# Interface mutations in an antibody Fv against a Vibrionaceae viroplasmin family protein

Target, a viroplasmin family protein from Vibrionaceae (possibly a single domain): MAKKKCAAHVVVQGHKPGVYTNFGDVKVQIDGYKGKVNWGCGSVVEAEQQYHAICAWRCSSPENKAEKLTLDKAKKIVASILG

Starting Fv: VH: EVQLVESGGGLVQPGGSLRLSCAASGFTFSLYNMNWVRQAPGKGLEWVGEIRDEFNDYTTHYAESVKGRFTISRDDSKNSLYLQMNSLKTEDTAVYYCARFTYAVVYYGGSYAHQDPWGQGTTVTVSS VL: DIVMTQTPLSLSVTPGQPASISCKSSQSLVSYSGYNYLNWVLQKPGQSPQRLIYEASNRDSGVPDRFSGSGSGTDFTLKISRVEAEDVGVYYCMQYLSLYTFGQGTKLEIK

Binder residues carry the prefix H: (heavy chain) or L: (light chain), and target residues have none. Numbering is sequential along each chain.

The site centres on the target's P17–N22 segment, where CDR-H3 pairs backbone to backbone with P17, V19 and T21. CDR-H1 meets the helix bearing G24, D25 and K27, while CDR-H2 lies against K5–A7 and F23. CDR-L1 covers another helix, at V44, E48, Q49 and H52.

All structures and effects on binding are computed rather than measured. Each step mutates the best design so far, called the parent, and is compared with it.

## 1. H:Y32W, H:R52K, H:Y112W

For the H:Y32W, H:R52K, H:Y112W variant, the predicted verdict is impaired binding. In the parent, H:Y32 lies against N22 and G24 and hydrogen-bonds to D25, H:R52 touches A7, and H:Y112 rests on Y20 and D25. The larger tryptophans may fit poorly, but the variant cannot be placed reliably, so the cause is uncertain.

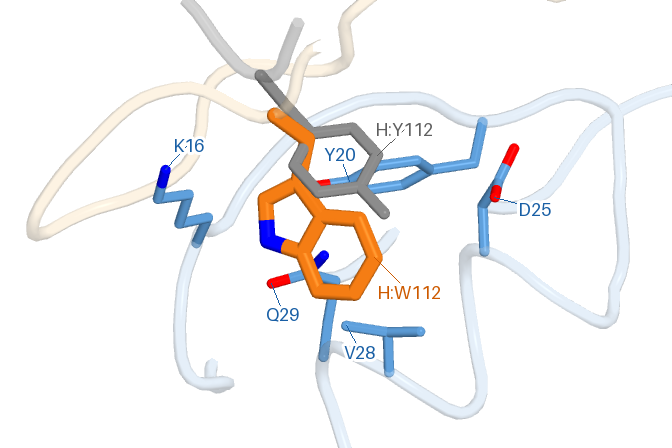
H:Y112W overlaid on the parent's pose, with the old side chain gray, the new one orange, and target K16, Y20, D25, V28 and Q29 blue. Each close-up shows one of several predicted models, with close polar atoms joined by dashes; some don't hold up in repeat predictions, and the text doesn't count them.

## 2. L:S33N

In silico, the affinity of the L:S33N variant declines relative to the parent. The serine only grazes E48 and H52. The longer amide yields no dependable model of the complex, so contacts cannot explain the decline. The starting design remains the parent.

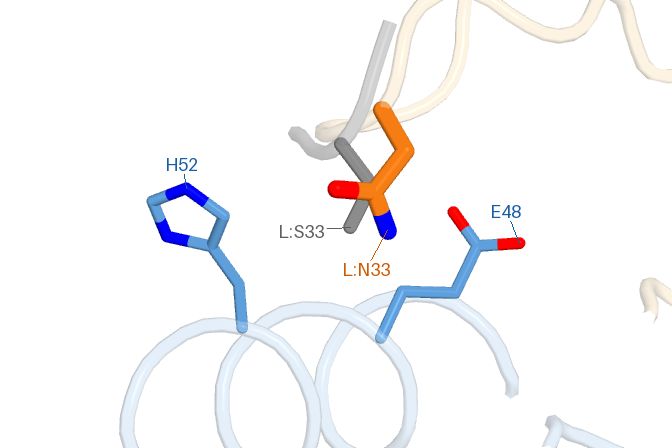
L:S33N beside target E48 and H52.

## 3. H:Y103M

The H:Y103M variant is assessed here, and its predicted binding is stronger than the parent's. Methionine keeps this CDR-H3 position packed against V19, Y20, T21 and V44 and preserves the backbone pairing with T21. The tyrosine's hydrogen bond to E48 goes, while the H:G109 backbone gains one to K16. A flexible nonpolar side chain plausibly suits the valines, though the source of the gain is unclear. This variant becomes the parent.

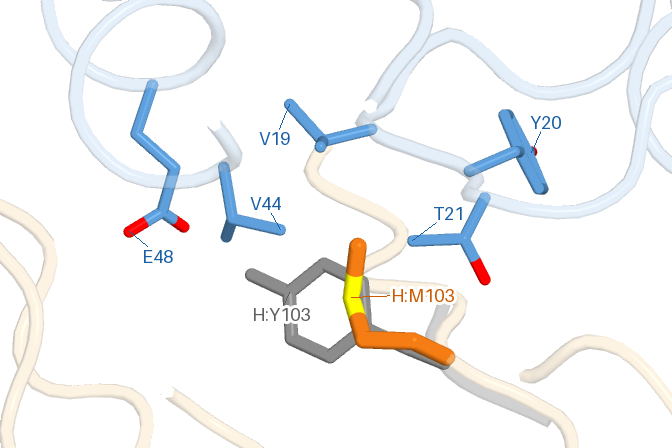
H:Y103M among target V19, Y20, T21, V44 and E48.

## 4. H:L31D, H:N56A, L:Y37R

Carrying H:L31D, H:N56A and L:Y37R, the Fv is expected to bind more strongly than the parent. H:D31 retains the leucine's contacts with F23, G24 and K27 and adds a salt bridge to K27. L:R37 replaces packing on V44 and a hydrogen bond to E48 with a salt bridge to E48. H:A56 gives up hydrogen bonds to H9 and the T21 backbone and only brushes K5 and C6, while neighbouring H:F55 gains backbone pairing with C6.

Charge pairing is a plausible contributor, but no mutation is isolated. All three are carried forward.

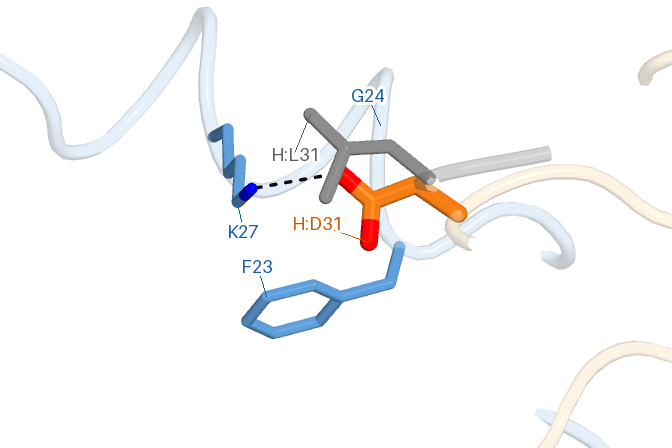
H:L31D with target F23, G24 and K27.

## 5. H:Y108F

The main point about H:Y108F is that it leaves the predicted interaction about as strong as before. Tyrosine at this CDR-H3 position contacts P17, Y51 and C55, whereas phenylalanine keeps only C55. The hydroxyl appears dispensable, and the parent is retained.

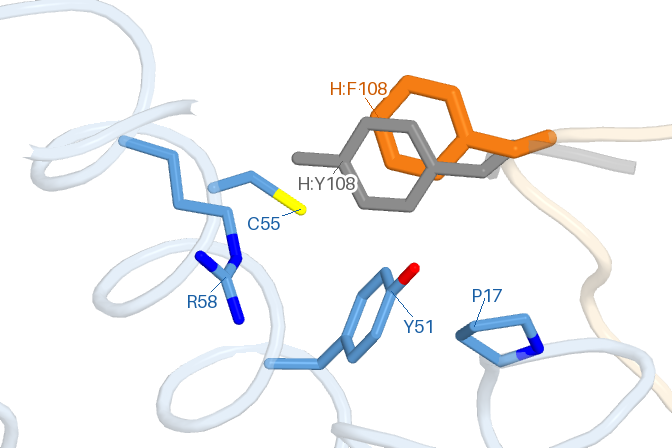
H:Y108F near target P17, Y51, C55 and R58.

## 6. H:D31S

The H:D31S mutation hurts predicted binding. Serine preserves the backbone hydrogen bonds with F23 and G24 but loses the K27 salt bridge and the packing against G24 and K27. Bonds from H:F101 and H:T102 to N22 also disappear. This single substitution suggests that a carboxylate facing the lysine supplies something a neutral hydroxyl cannot. H:D31 stays.

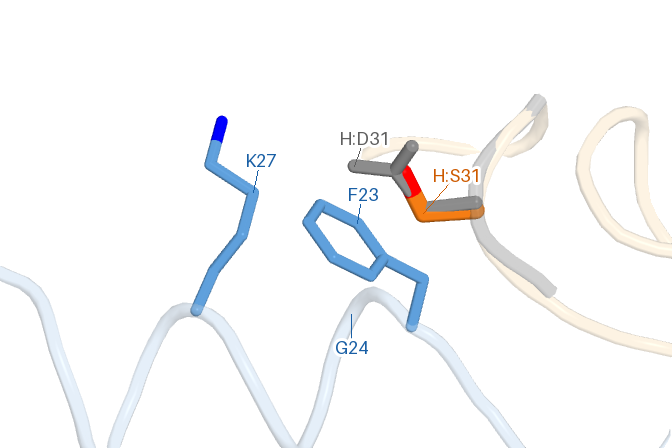
H:D31S with target F23, G24 and K27.

## 7. H:D31G, L:S31P, L:Y32F

For H:D31G with L:S31P and L:Y32F, the computed verdict is severely impaired binding. Glycine leaves only the backbone bonds to F23 and G24. In CDR-L1, proline removes the serine's hydrogen bond to E48, and phenylalanine still meets E48 and Q49 but not H52. Loosening the hold on both helices at once may explain the size of the drop. None of the mutations is kept.

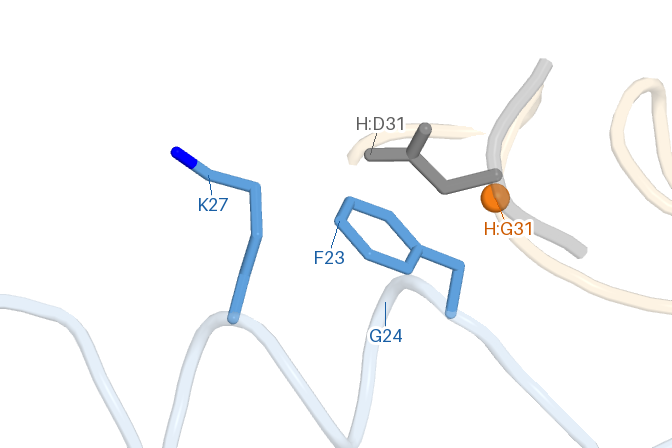
H:D31G with target F23, G24 and K27.

## 8. H:Y32N, H:A56F, L:S33R

With H:Y32N, H:A56F and L:S33R, modelled affinity falls far below the parent's. The mutations remove a ring that lies on N22 and G24, add bulk beside K5 and C6, and replace a serine that now bonds to E48 through backbone and side chain. Lost packing or crowding could be responsible, but no trustworthy pose is available to tell. The parent stands.

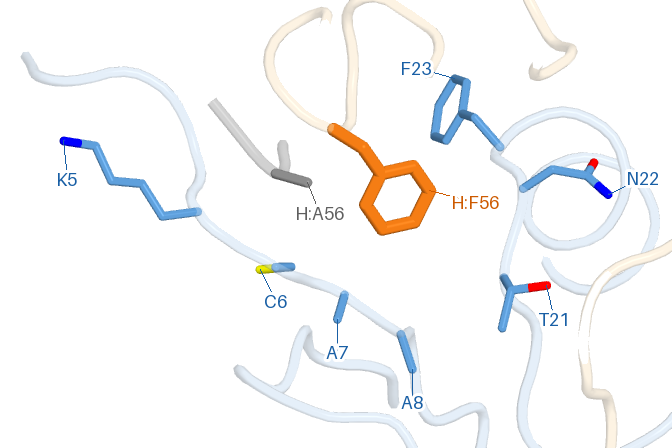
H:A56F near target K5–A8 and T21–F23.

## 9. H:D53W, H:V106W, L:S33Y

The variant assessed here combines H:D53W, H:V106W and L:S33Y, and its predicted binding is on par with the parent's. Where H:D53 hardly reaches F23, tryptophan contacts C6, H9 and F23 and bonds to the C6 backbone. H:W106 trades K16 for G18, Y51 and H52, and L:Y33 exchanges hydrogen bonding to E48 for packing along that helix.

Meanwhile H:F55 loses H9 and F23, so the new rings may largely be replacing existing contacts. The variant is not adopted.

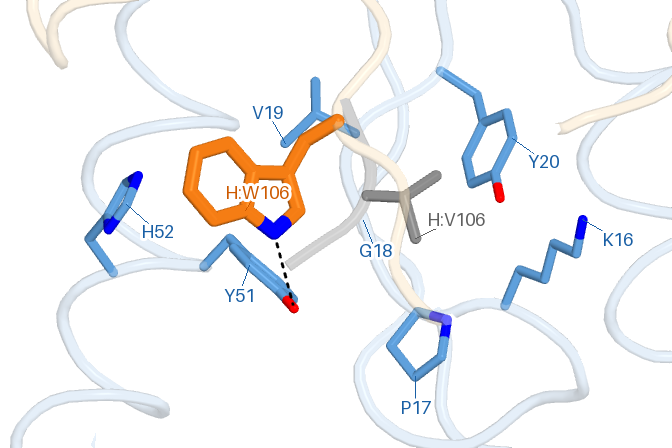
H:V106W with target K16–Y20, Y51 and H52.

## 10. H:M103Y, H:Y108F, L:R37Y

Carrying H:M103Y, H:Y108F and L:R37Y, the Fv is predicted to be a stronger binder than the parent. The restored H:Y103 keeps the T21 backbone pairing and the packing on T21 and V44. H:F108 holds P17 and Y51 but not C55, and the restored L:Y37 only skims E48, without the salt bridge.

Elsewhere, H:Y107 gains contact with V19 and a hydrogen bond to E48, and the H:G109 backbone bonds to K16. A better-seated CDR-H3 may account for the gain. Since H:Y103M improved the earlier prediction and H:Y108F alone was neutral, the result cannot be assigned to one residue. All three enter the parent.

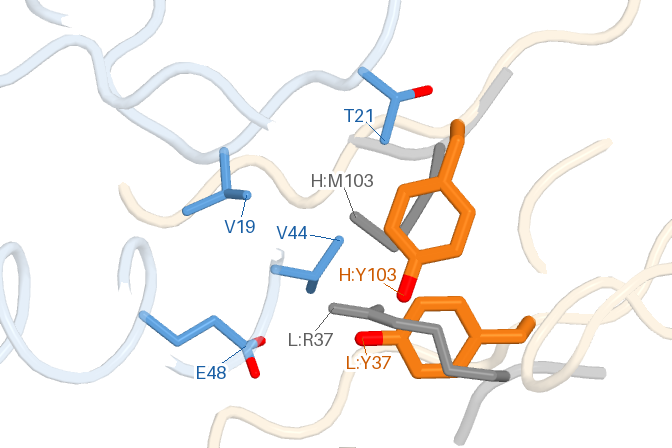
H:M103Y and L:R37Y with target V19, T21, V44 and E48.

## 11. H:H114P

The thing to know about H:H114P is that it strengthens the modelled interaction. In this parent the histidine has no persistent target contact, and proline only grazes D25. The gains lie elsewhere: the H:S111 backbone bonds to K16, L:Y32 meets Q49, and L:S33 bonds to E48. Proline restricts backbone rotation, so it may act indirectly by steadying CDR-H3. The mutation is kept.

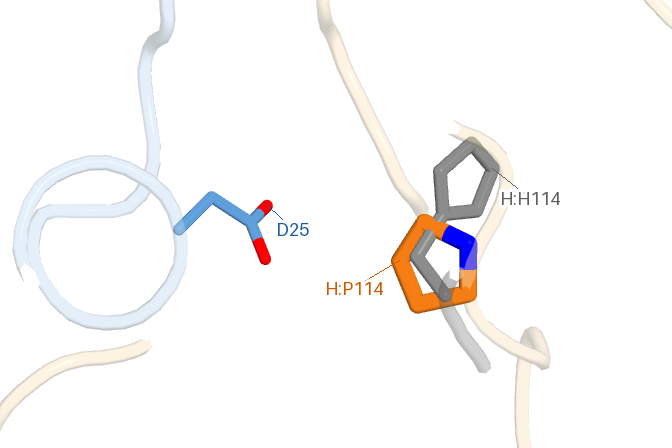
H:H114P beside target D25.

## 12. L:S31R

The L:S31R mutation is neutral for predicted binding. The serine is by now marginal to E48, whereas arginine forms a salt bridge with it and lies against V45. H:Y103 and L:Y37 gain hydrogen bonds to E48 as H:Y107 and L:S33 lose theirs. The glutamate seems to exchange partners without net benefit, and the parent is unchanged.

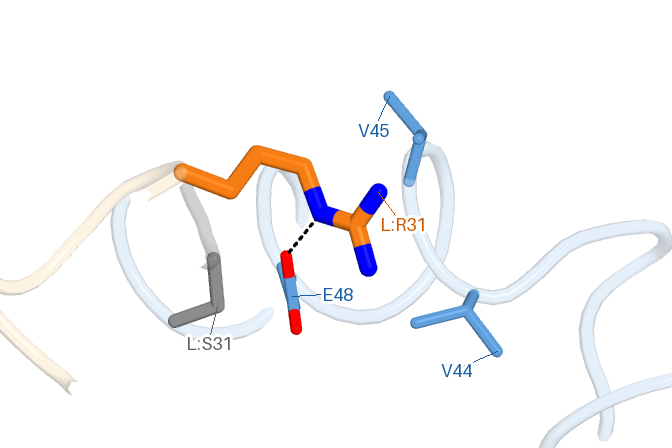
L:S31R with target V44, V45 and E48.

## 13. H:F108W

For H:F108W, the predicted verdict is equivalent binding. Either ring rests on P17, and the indole adds a hydrogen bond to Y51. Together with step 5, this suggests that the position accepts different aromatics and gains little from a polar group. H:F108 stays.

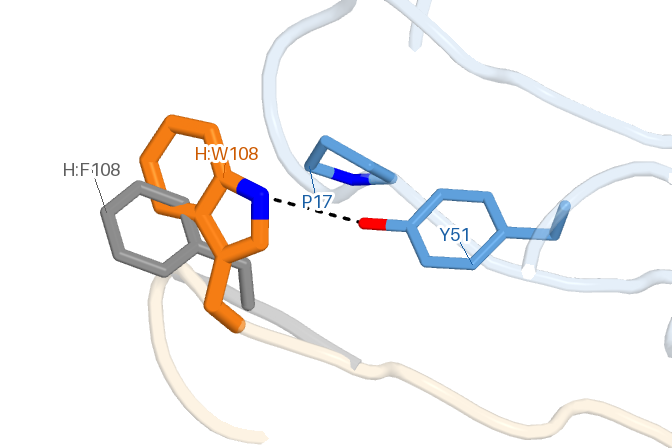
H:F108W with target P17 and Y51.

## 14. H:Y103L, L:S33P, L:Y100P

In silico, the affinity of the H:Y103L, L:S33P, L:Y100P variant declines sharply. Leucine holds T21 but loses V44, and L:P33, with neither hydroxyl nor backbone NH, loses the bond to E48. Neither L:Y100 nor its replacement has a lasting target contact, so any effect there is presumably on CDR-L3 shape or chain packing. The contributions are not separated, and the variant is dropped.

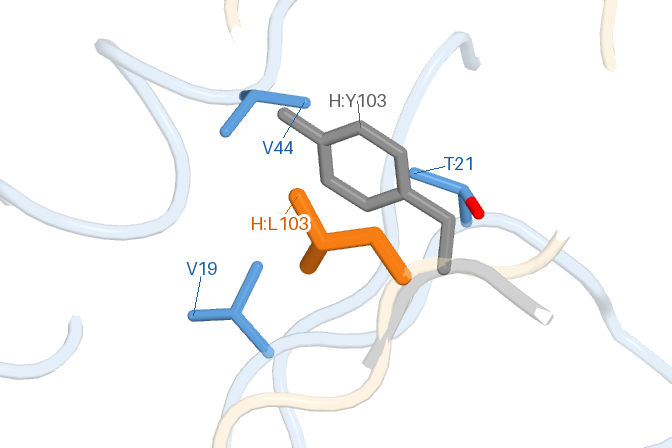
H:Y103L with target V19, T21 and V44.

## 15. H:D31T, H:N33T, H:V106L

Assessed together, H:D31T, H:N33T and H:V106L give weaker predicted binding than the parent. H:T31 adds a hydrogen bond to the G24 backbone but forfeits the K27 salt bridge. H:T33 keeps its bonds to N22 and loses the one to T21. H:L106 reaches Y20 as well as K16, yet adjacent H:Y107 comes away from P17, G18 and V19. Any of these losses could contribute, and the parent is retained.

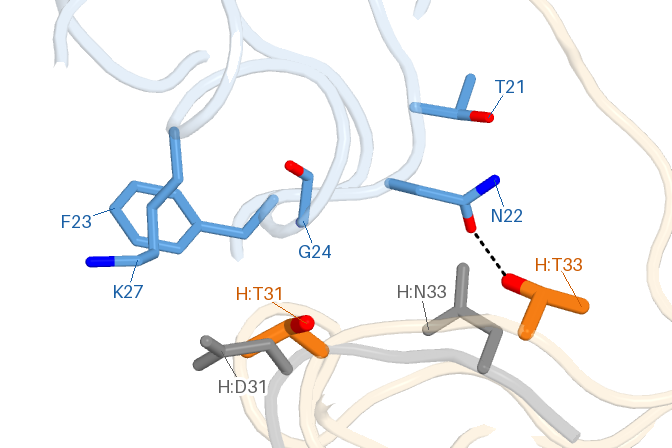
H:D31T and H:N33T with target T21–G24 and K27.

## 16. H:A104G

The H:A104G mutation is computed to hurt binding. The alanine methyl sits against Y20, whereas glycine scarcely touches V19 or Y20. Because its neighbours pair with the target backbone, glycine may cost useful rigidity as well as nonpolar contact. H:A104 stays.

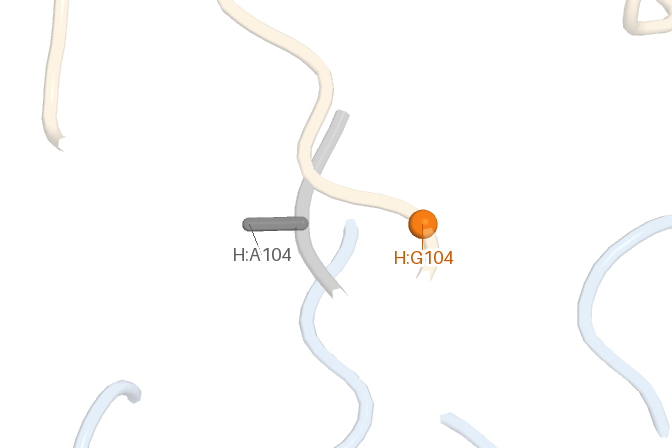
H:A104G with the parent overlaid on the variant's pose and no target residue near enough to draw.

## 17. H:D31L, H:V106Q, L:Y32H

Carrying H:D31L, H:V106Q and L:Y32H, the Fv is expected to bind more weakly than the parent. Leucine loses K27, glutamine swaps packing on K16 for a hydrogen bond to Y20, and histidine does not maintain the tyrosine's contacts with E48, Q49 and H52. H:Y107 again parts from P17–V19. With losses spread across three loops, no single cause emerges, and the variant is set aside.

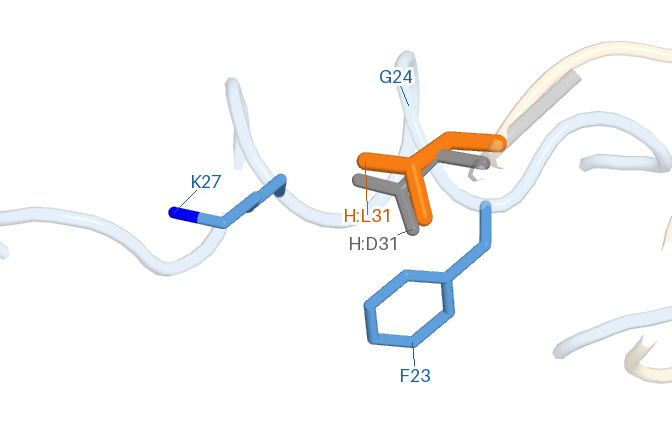
H:D31L with target F23, G24 and K27.

## 18. H:F55Y, H:Y103L, L:S33G

The main point about H:F55Y, H:Y103L and L:S33G is that together they leave predicted binding about the same. H:Y55 reproduces the contacts with C6, H9 and F23, H:L103 holds both T21 and V44, and L:G33 bonds to E48 through its backbone. Leucine is tolerated here, which points toward one or both prolines as the likelier problem in step 14. The parent is kept.

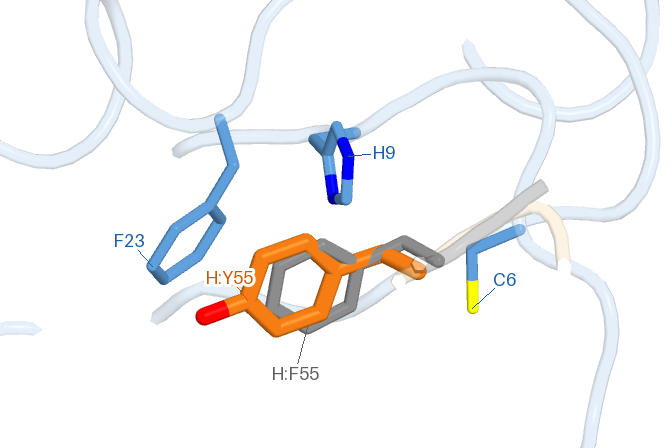
H:F55Y with target C6, H9 and F23.

## Final design and target preferences

The best design overall is the variant from step 11: VH: EVQLVESGGGLVQPGGSLRLSCAASGFTFSDYNMNWVRQAPGKGLEWVGEIRDEFADYTTHYAESVKGRFTISRDDSKNSLYLQMNSLKTEDTAVYYCARFTYAVVYFGGSYAPQDPWGQGTTVTVSS VL: DIVMTQTPLSLSVTPGQPASISCKSSQSLVSYSGYNYLNWVLQKPGQSPQRLIYEASNRDSGVPDRFSGSGSGTDFTLKISRVEAEDVGVYYCMQYLSLYTFGQGTKLEIK

It differs from the start by H:L31D, H:N56A, H:Y108F and H:H114P. Its predicted binding is far better than that of the starting Fv, and its interface is modelled with confidence.

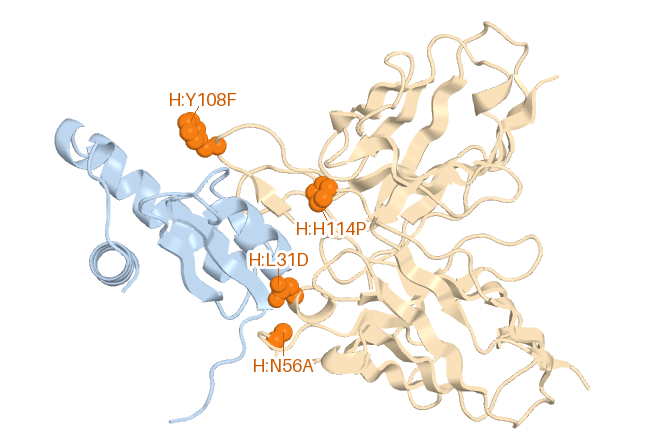
The whole final complex, with the target pale blue, the binder pale orange, and side chains that differ from the start as orange spheres.

The predictions favor a CDR-H3 whose backbone pairs with T21, V19 and P17 through H:Y103, H:V105 and H:Y107. H:103 suits a sizeable hydrophobic side chain that reaches V44, with tyrosine, methionine or leucine serving according to context. Alanine is preferred to glycine against Y20, H:108 accepts several aromatics, and proline is favored over histidine at H:114. The rings of H:Y107 and H:Y112 pack broadly and bond to E48 and D25, respectively, although neither is tested alone.

Around this core, the models favor an acidic H:31 opposite K27, as every variant that removes the aspartate ranks lower. They also retain a polar H:33 at T21 and N22, an aromatic H:55 against H9 and F23, a tyrosine at L:32 over E48, Q49 and H52, and hydrogen bonding to E48.

The predictions argue against neutralizing H:31, against asparagine at L:33 and, less certainly, against prolines in the light-chain loops. Extra aromatic bulk or an added salt bridge to E48 brings no expected gain where it displaces contacts the binder already makes.